A nanobody against a glyoxalase-related protein from Pseudomonas

A phenylalanine on one of the target's helices marked the binding site, where it met all three CDR loops of the starting nanobody. The target was a glyoxalase-related protein domain-containing protein from the Pseudomonas aeruginosa group, possibly a single domain of it. Every structure and binding outcome described here was computed, not measured.

Target sequence: MQTIESLKSQAKRLRTHFSAQNIELSHSQTLEAIAVIHGFKDWNTASALSPKKIKYPTTDESVEQLRERFNDMARTYATKPEGSPLSDEEKTEVKILLHQLGVAAKRQQTLS

Starting nanobody: EVQLVESGGGLVQAGGSLRLSCVASGITLSRLAVAWYRQPPGNERDWVATIFLGRLFYADSVKGRFTVSRDNAKNTLYLQMNSLEPEDTATYYCWDFTRMIWGQGTLVTVSS

Backbone model:
Amino acid sequence: MQTIESLKSQAKRLRTHFSAQNIELSHSQTLEAIAVIHGFKDWNTASALSPKKIKYPTTDESVEQLRERFNDMARTYATKPEGSPLSDEEKTEVKILLHQLGVAAKRQQTLS
Amino acid sequence: EVQLVESGGGLVQAGGSLRLSCVASGITLSRLAVAWYRQPPGNERDWVATIFLGRLFYADSVKGRFTVSRDNAKNTLYLQMNSLEPEDTATYYCWDFTRMIWGQGTLVTVSS
């Protein structure tokens, strides 16, 4: 999932890339191109449907509970051949747990 | 004493590059998971990049621009940040799974 600011940043990089090759694209052209690349009809649709910030699920689980879940996930993924790809669902699971660990660890640090 | 010490932050122009380092002392950096997080001013700490069981994971907002790596002989975690944008402005924190601890952070400011 891409935020509005992430999409705008991609458009700026695209424009800069082509400008360095003496191809001038308008701001509007690069926004539309980025929208299409991400599967939207146009930029208006992309900006209306894209969040300002990615929001991962929250949890009240303790650091220790999340550590155990992370260990379980790690044991599951350790059975895969080294370098083999993870599915999009597996990648999302890892990202969610890492976010939750970061939040929980910060809570624990502030309570001490 | 167990600690993580981040360094390499500073002021940089948009489009610029920085390399952050995180040196661990008192522990060996986790072979399971080590990560970079960042906390923009006035915001929550967000996940940035991880090495998990030898696999590299990136938040969508930094994918293609940031590279996480480690040097086990130096007990150090790195974050190479290229094509920096103002929204990358934050205090960057190193995280280690072994003790679930953070460093003190290193400030990165990206000017437009």

Residues were numbered sequentially along each chain, without an antibody numbering scheme. Each mutant was compared with the baseline, the best design up to that point.

(1) L53F enlarged a CDR2 leucine that rested on target Ala74, Tyr77 and Ala78. With L53F in place, the target was predicted to be engaged about as well as by the baseline, which was retained. The ring kept Tyr77 and Ala78 but lost Ala74, so its extra bulk apparently added little.

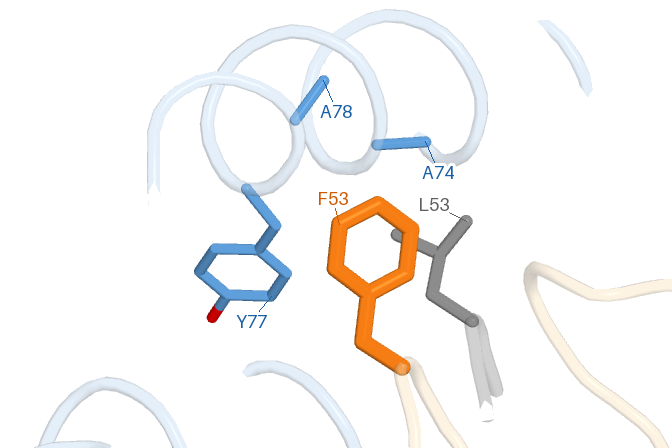
L53F beside target Ala74, Tyr77 and Ala78, with the old side chain gray, the new one orange and target residues blue. The close-ups each come from a single predicted structure, whose polar contacts are dashed; some don't hold up in repeat predictions, and the text doesn't count them.

(2) F57S removed a CDR2 ring that lay against target Leu86, Lys91 and Val94. It rendered the binder less potent in the prediction and was dropped. No reliable binding geometry emerged, but serine was probably too small and polar to cover this greasy patch.

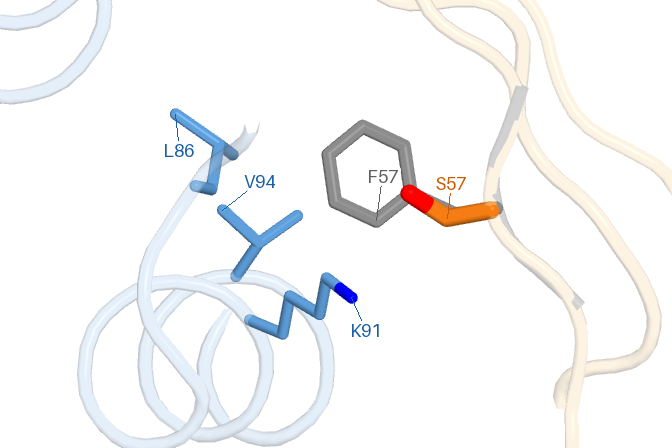
F57S overlaid on the baseline pose, with target Leu86, Lys91 and Val94.

(3) F57W put a larger ring at the same position, by target Leu86, Lys91 and Val94. The computed consequence was weakened binding, and Phe57 stayed. The complex could not be modelled with confidence; the indole may have been too bulky.

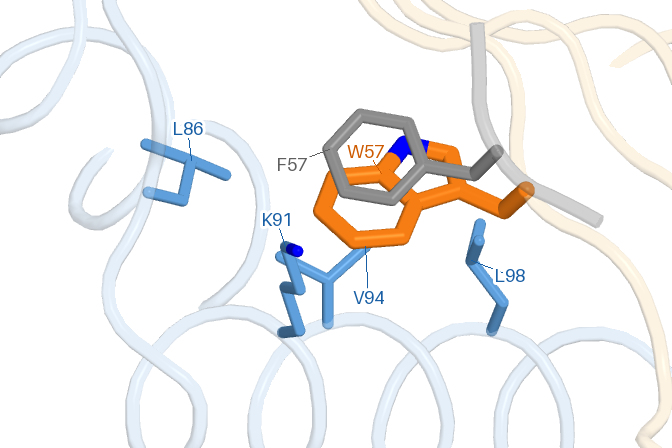
F57W with target Leu86, Lys91, Val94 and Leu98.

(4) F97I replaced a CDR3 ring that contacted target Arg67, Phe70 and Asn71, in a residue whose backbone hydrogen-bonded to Arg67. What it produced in the model was essentially unaltered binding, and it was not kept. Isoleucine touched only Phe70, suggesting that an aliphatic side chain could supply the packing that mattered.

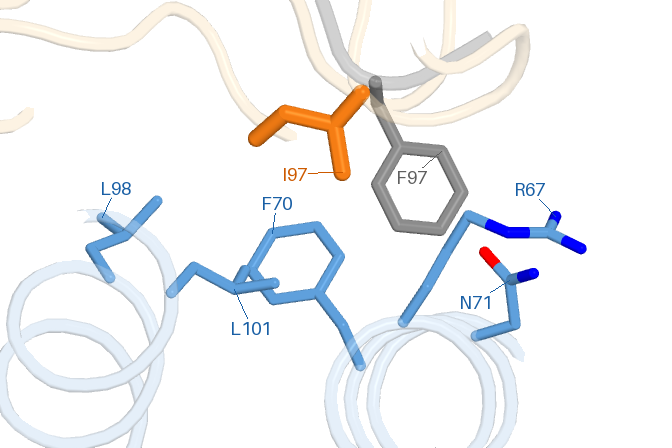
F97I with target Arg67, Phe70, Asn71, Leu98 and Leu101.

(5) F57Y added a hydroxyl to the ring facing target Leu86, Lys91 and Val94. With it introduced, predicted affinity fell, and the baseline stood. The binder's placement became uncertain. Together with the serine and tryptophan mutants, this suggested a patch matched to phenylalanine in both size and hydrophobicity.

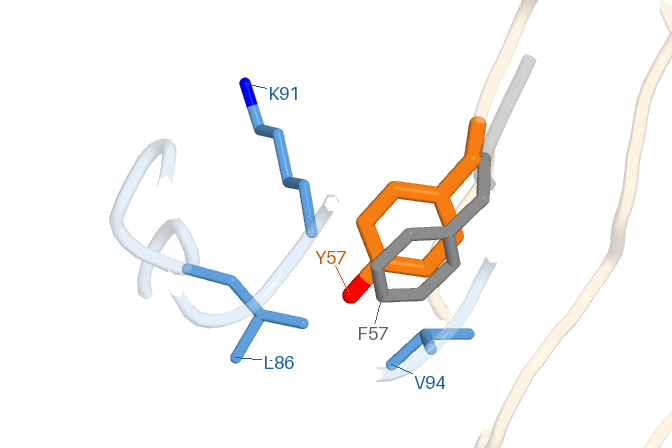
F57Y with target Leu86, Lys91 and Val94.

(6) M100V shortened a CDR3 methionine that reached target Val63, Arg67 and Leu101. The mutant was predicted to engage the target better and became the baseline. Valine kept Val63 and Arg67 but lost Leu101, and binder Trp102 lost target Gly102. The contacts therefore did not explain the gain, although a branched, less flexible side chain may have steadied the loop.

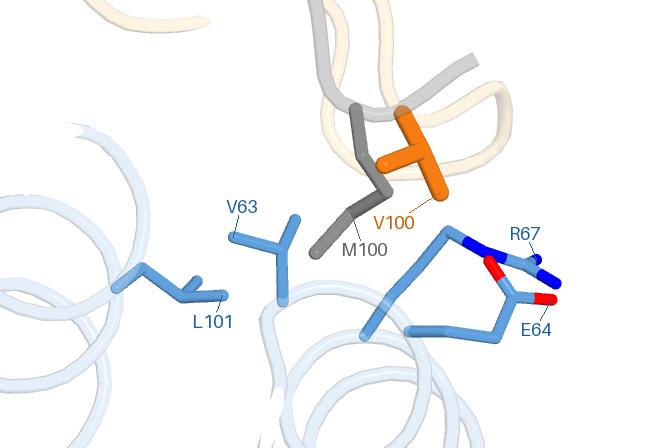
M100V with target Val63, Glu64, Arg67 and Leu101.

(7) F97L replaced the CDR3 ring, which in the new baseline rested only on target Phe70. It left the modelled binder neither more nor less potent and was not adopted. Leucine still met Phe70, again suggesting that aromaticity was dispensable. Elsewhere, binder Arg55 gained a hydrogen bond to target Ser84, while binder Thr98 lost its backbone bond to target Arg67.

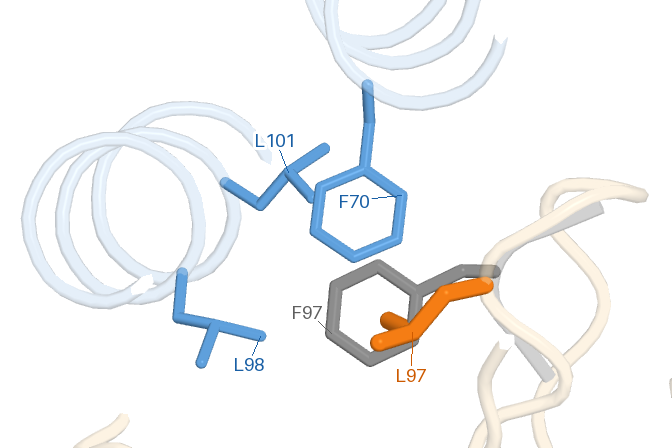
F97L with target Phe70, Leu98 and Leu101.

(8) Y58K placed a positive charge at a CDR2 tyrosine that only grazed target Lys95. The predicted consequence was greatly weakened binding, and the mutant was discarded. No dependable complex was obtained, and so slight a contact could not account for the loss. Repulsion from Lys95 or loss of support for the binder's own fold may have contributed.

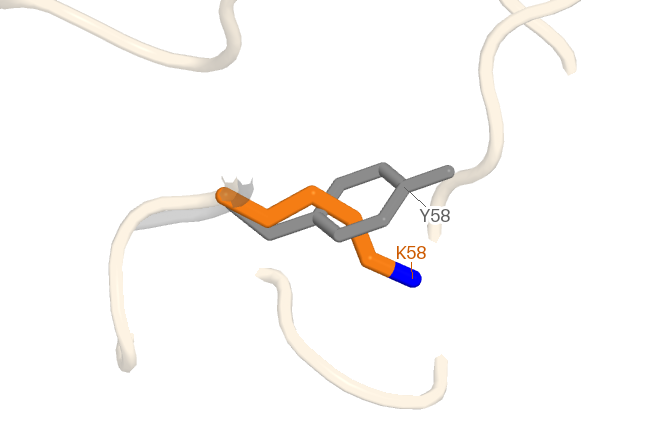
Y58K overlaid on the baseline pose, with no target residue near enough to be drawn.

(9) A33Y enlarged a CDR1 alanine that sat against target Phe70. What it produced was weaker predicted binding, so alanine was retained. The model settled on no clear orientation, plausibly because the space beside Phe70 suited a methyl group but not a ring.

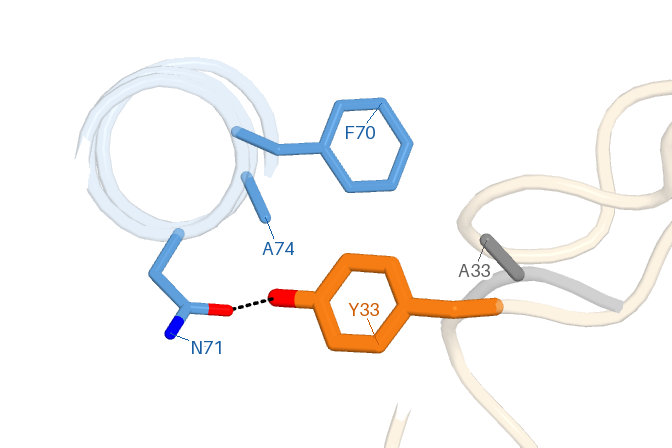
A33Y with target Phe70, Asn71 and Ala74.

(10) F57W was tested on the Val100 baseline, where binder Phe57 still covered target Leu86, Lys91 and Val94. Computed affinity fell sharply, and the replacement was rejected. Once more there was no trustworthy structure, consistent with a size limit that the CDR3 change had not relieved.

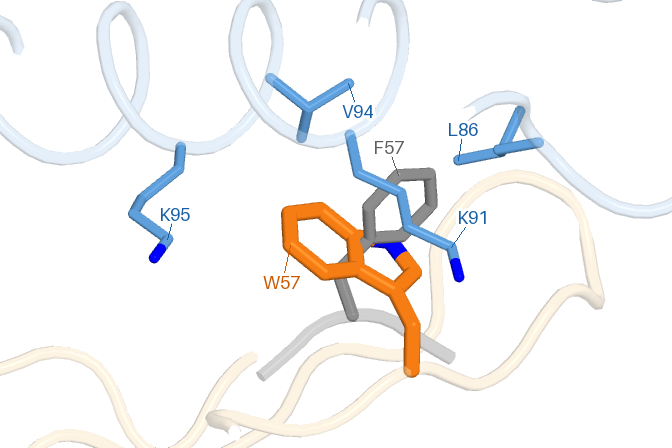
F57W with target Leu86, Lys91, Val94 and Lys95.

(11) F52Q substituted an amide for the CDR2 ring nestled among target Phe70, Met73, Ala74, Tyr77 and Val94. The target was predicted to be engaged far worse than by the baseline, which remained. The mutant could not be placed reliably. Glutamine presumably left this hydrophobic hollow poorly filled and found no good hydrogen-bonding partner there.

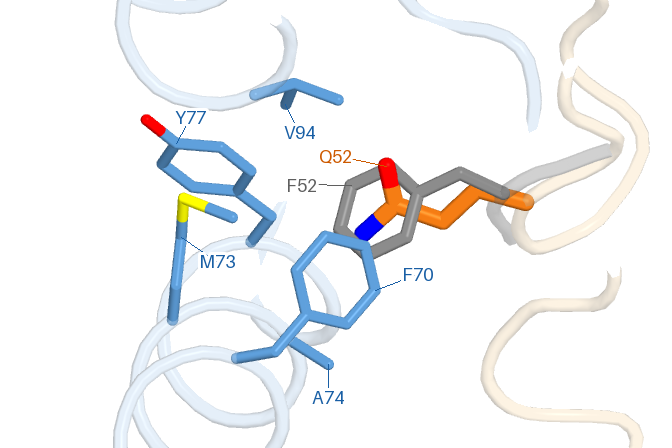
F52Q overlaid on the baseline pose, with target Phe70, Met73, Ala74, Tyr77 and Val94.

(12) L53S put a small polar residue in place of the leucine, then touching target Ala74 and Tyr77. Predicted potency was about the same, and leucine stayed. Serine hydrogen-bonded to the Ala74 backbone and contacted Tyr77 and Ala78. Since phenylalanine had also been tolerated, this position probably lay at a permissive edge of the interface.

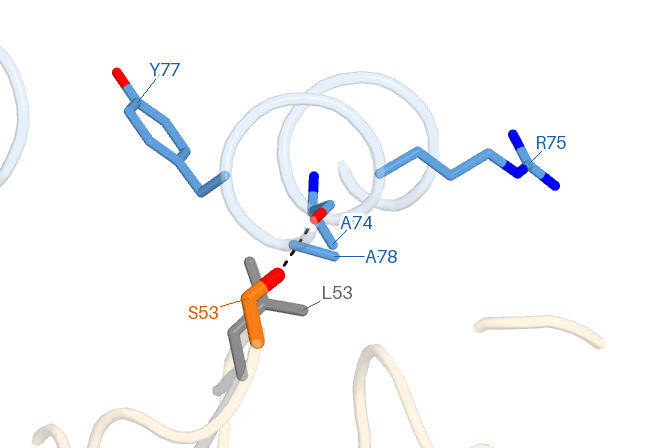
L53S with target Ala74, Arg75, Tyr77 and Ala78.

(13) T98N altered a CDR3 threonine whose backbone hydrogen-bonded to target Arg67. The computed consequence was severely weakened binding, and the mutant was set aside. It gave no credible binding mode. Asparagine could in principle make the same backbone bond, so the branched threonine may have been holding the loop in shape.

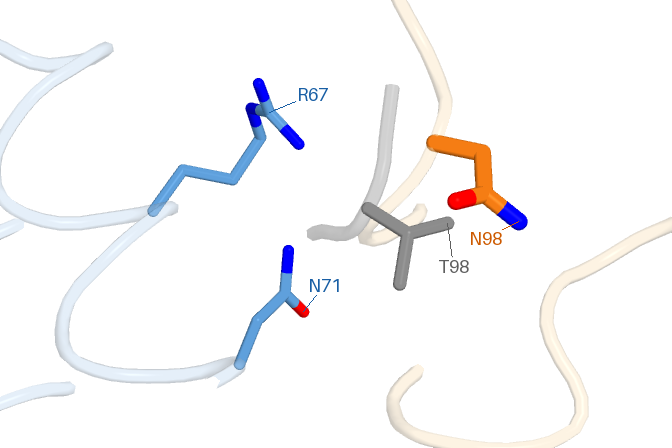
T98N overlaid on the baseline pose, with target Arg67 and Asn71.

(14) F97Y added a hydroxyl to the CDR3 ring lying on target Phe70. It produced much weaker binding in the prediction and was not carried forward. The arrangement of the complex was left unresolved. Given that isoleucine and leucine were tolerated, the added length or polarity was the likely problem.

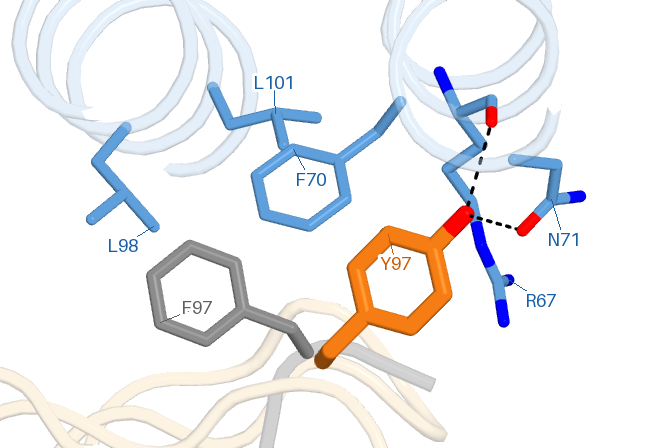
F97Y with target Arg67, Phe70, Asn71, Leu98 and Leu101.

(15) T50V exchanged a hydroxyl for a methyl group on the CDR2 residue contacting target Leu98. Predicted affinity rose, and this mutant became the baseline. Valine kept the Leu98 contact, probably offering a better nonpolar match with almost the same shape. In the framework, binder Asp46 gained a hydrogen bond to target His99, and binder Arg45 reached target Gly102.

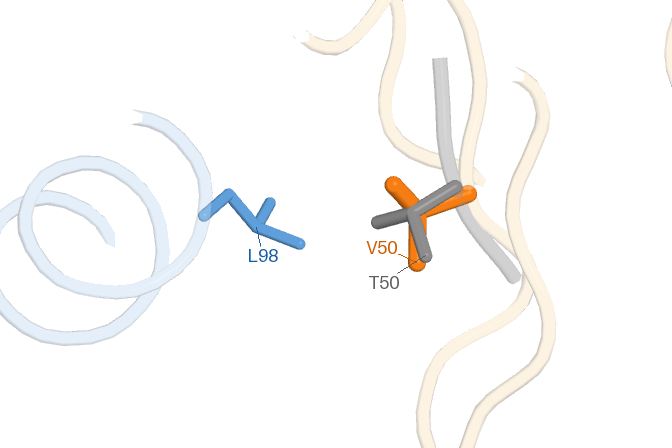
T50V with target Leu98.

(16) F97L was tested with Val50 and Val100 present. Binder Phe97 now contacted target Phe70, Leu98 and Leu101, with backbone hydrogen bonds to Arg67 and Asn71. With leucine in place, the target was predicted to be engaged better, and the replacement was kept. Leucine retained Phe70 and Leu98, while binder Thr98 gained a backbone bond to target Asn71, and binder Trp95 and Val100 reached target Ala105 and Leu101, respectively. Other contacts were lost, but the smaller side chain may have let CDR3 settle more favorably. The same replacement had been neutral before T50V, so its benefit appeared to depend on that background.

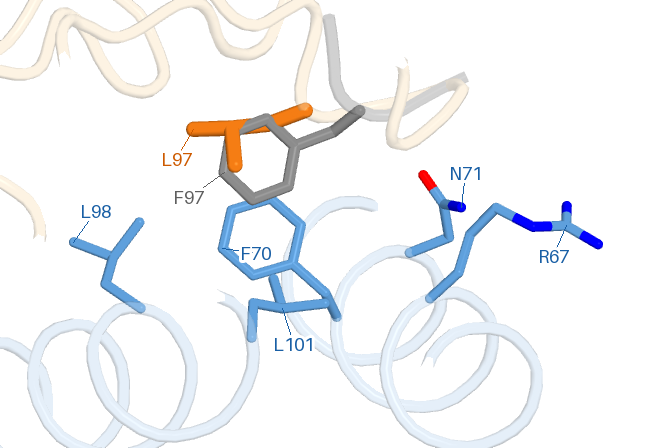
F97L with target Arg67, Phe70, Asn71, Leu98 and Leu101.

The best design overall was T50V+F97L+M100V. It was predicted to bind far better than the starting nanobody, with a confidently modelled interface.

Final nanobody: EVQLVESGGGLVQAGGSLRLSCVASGITLSRLAVAWYRQPPGNERDWVAVIFLGRLFYADSVKGRFTVSRDNAKNTLYLQMNSLEPEDTATYYCWDLTRVIWGQGTLVTVSS

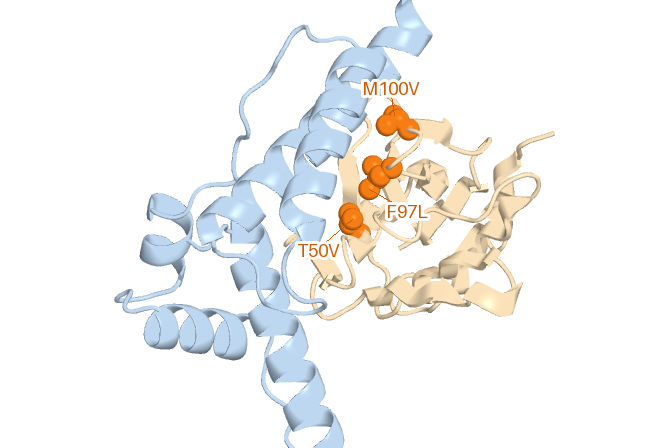
The final complex, with the target pale blue, the binder pale orange and the side chains at T50V, F97L and M100V as orange spheres.

Overall, the predictions favored closely fitted nonpolar side chains against this largely helical surface. Binder Phe52 filled the hollow around target Phe70, Met73, Tyr77 and Val94, and binder Phe57 was preferred to every alternative tried beside target Lys91 and Val94. Compact aliphatic residues suited the rest of the core: binder Ala33 and Leu97 on target Phe70, Val50 on target Leu98, and Val100 by target Val63, Arg67 and Leu101. Binder Thr98 and Tyr58 were best left alone, whereas position 53 accepted both large and small residues. Binder Tyr37, Asp46 and Arg55 supplied surrounding hydrogen bonds, but their importance was not tested. The predictions argued against larger rings at binder positions 33 and 57, added polarity at 52, 57 and 97, lysine at 58 and asparagine at 98.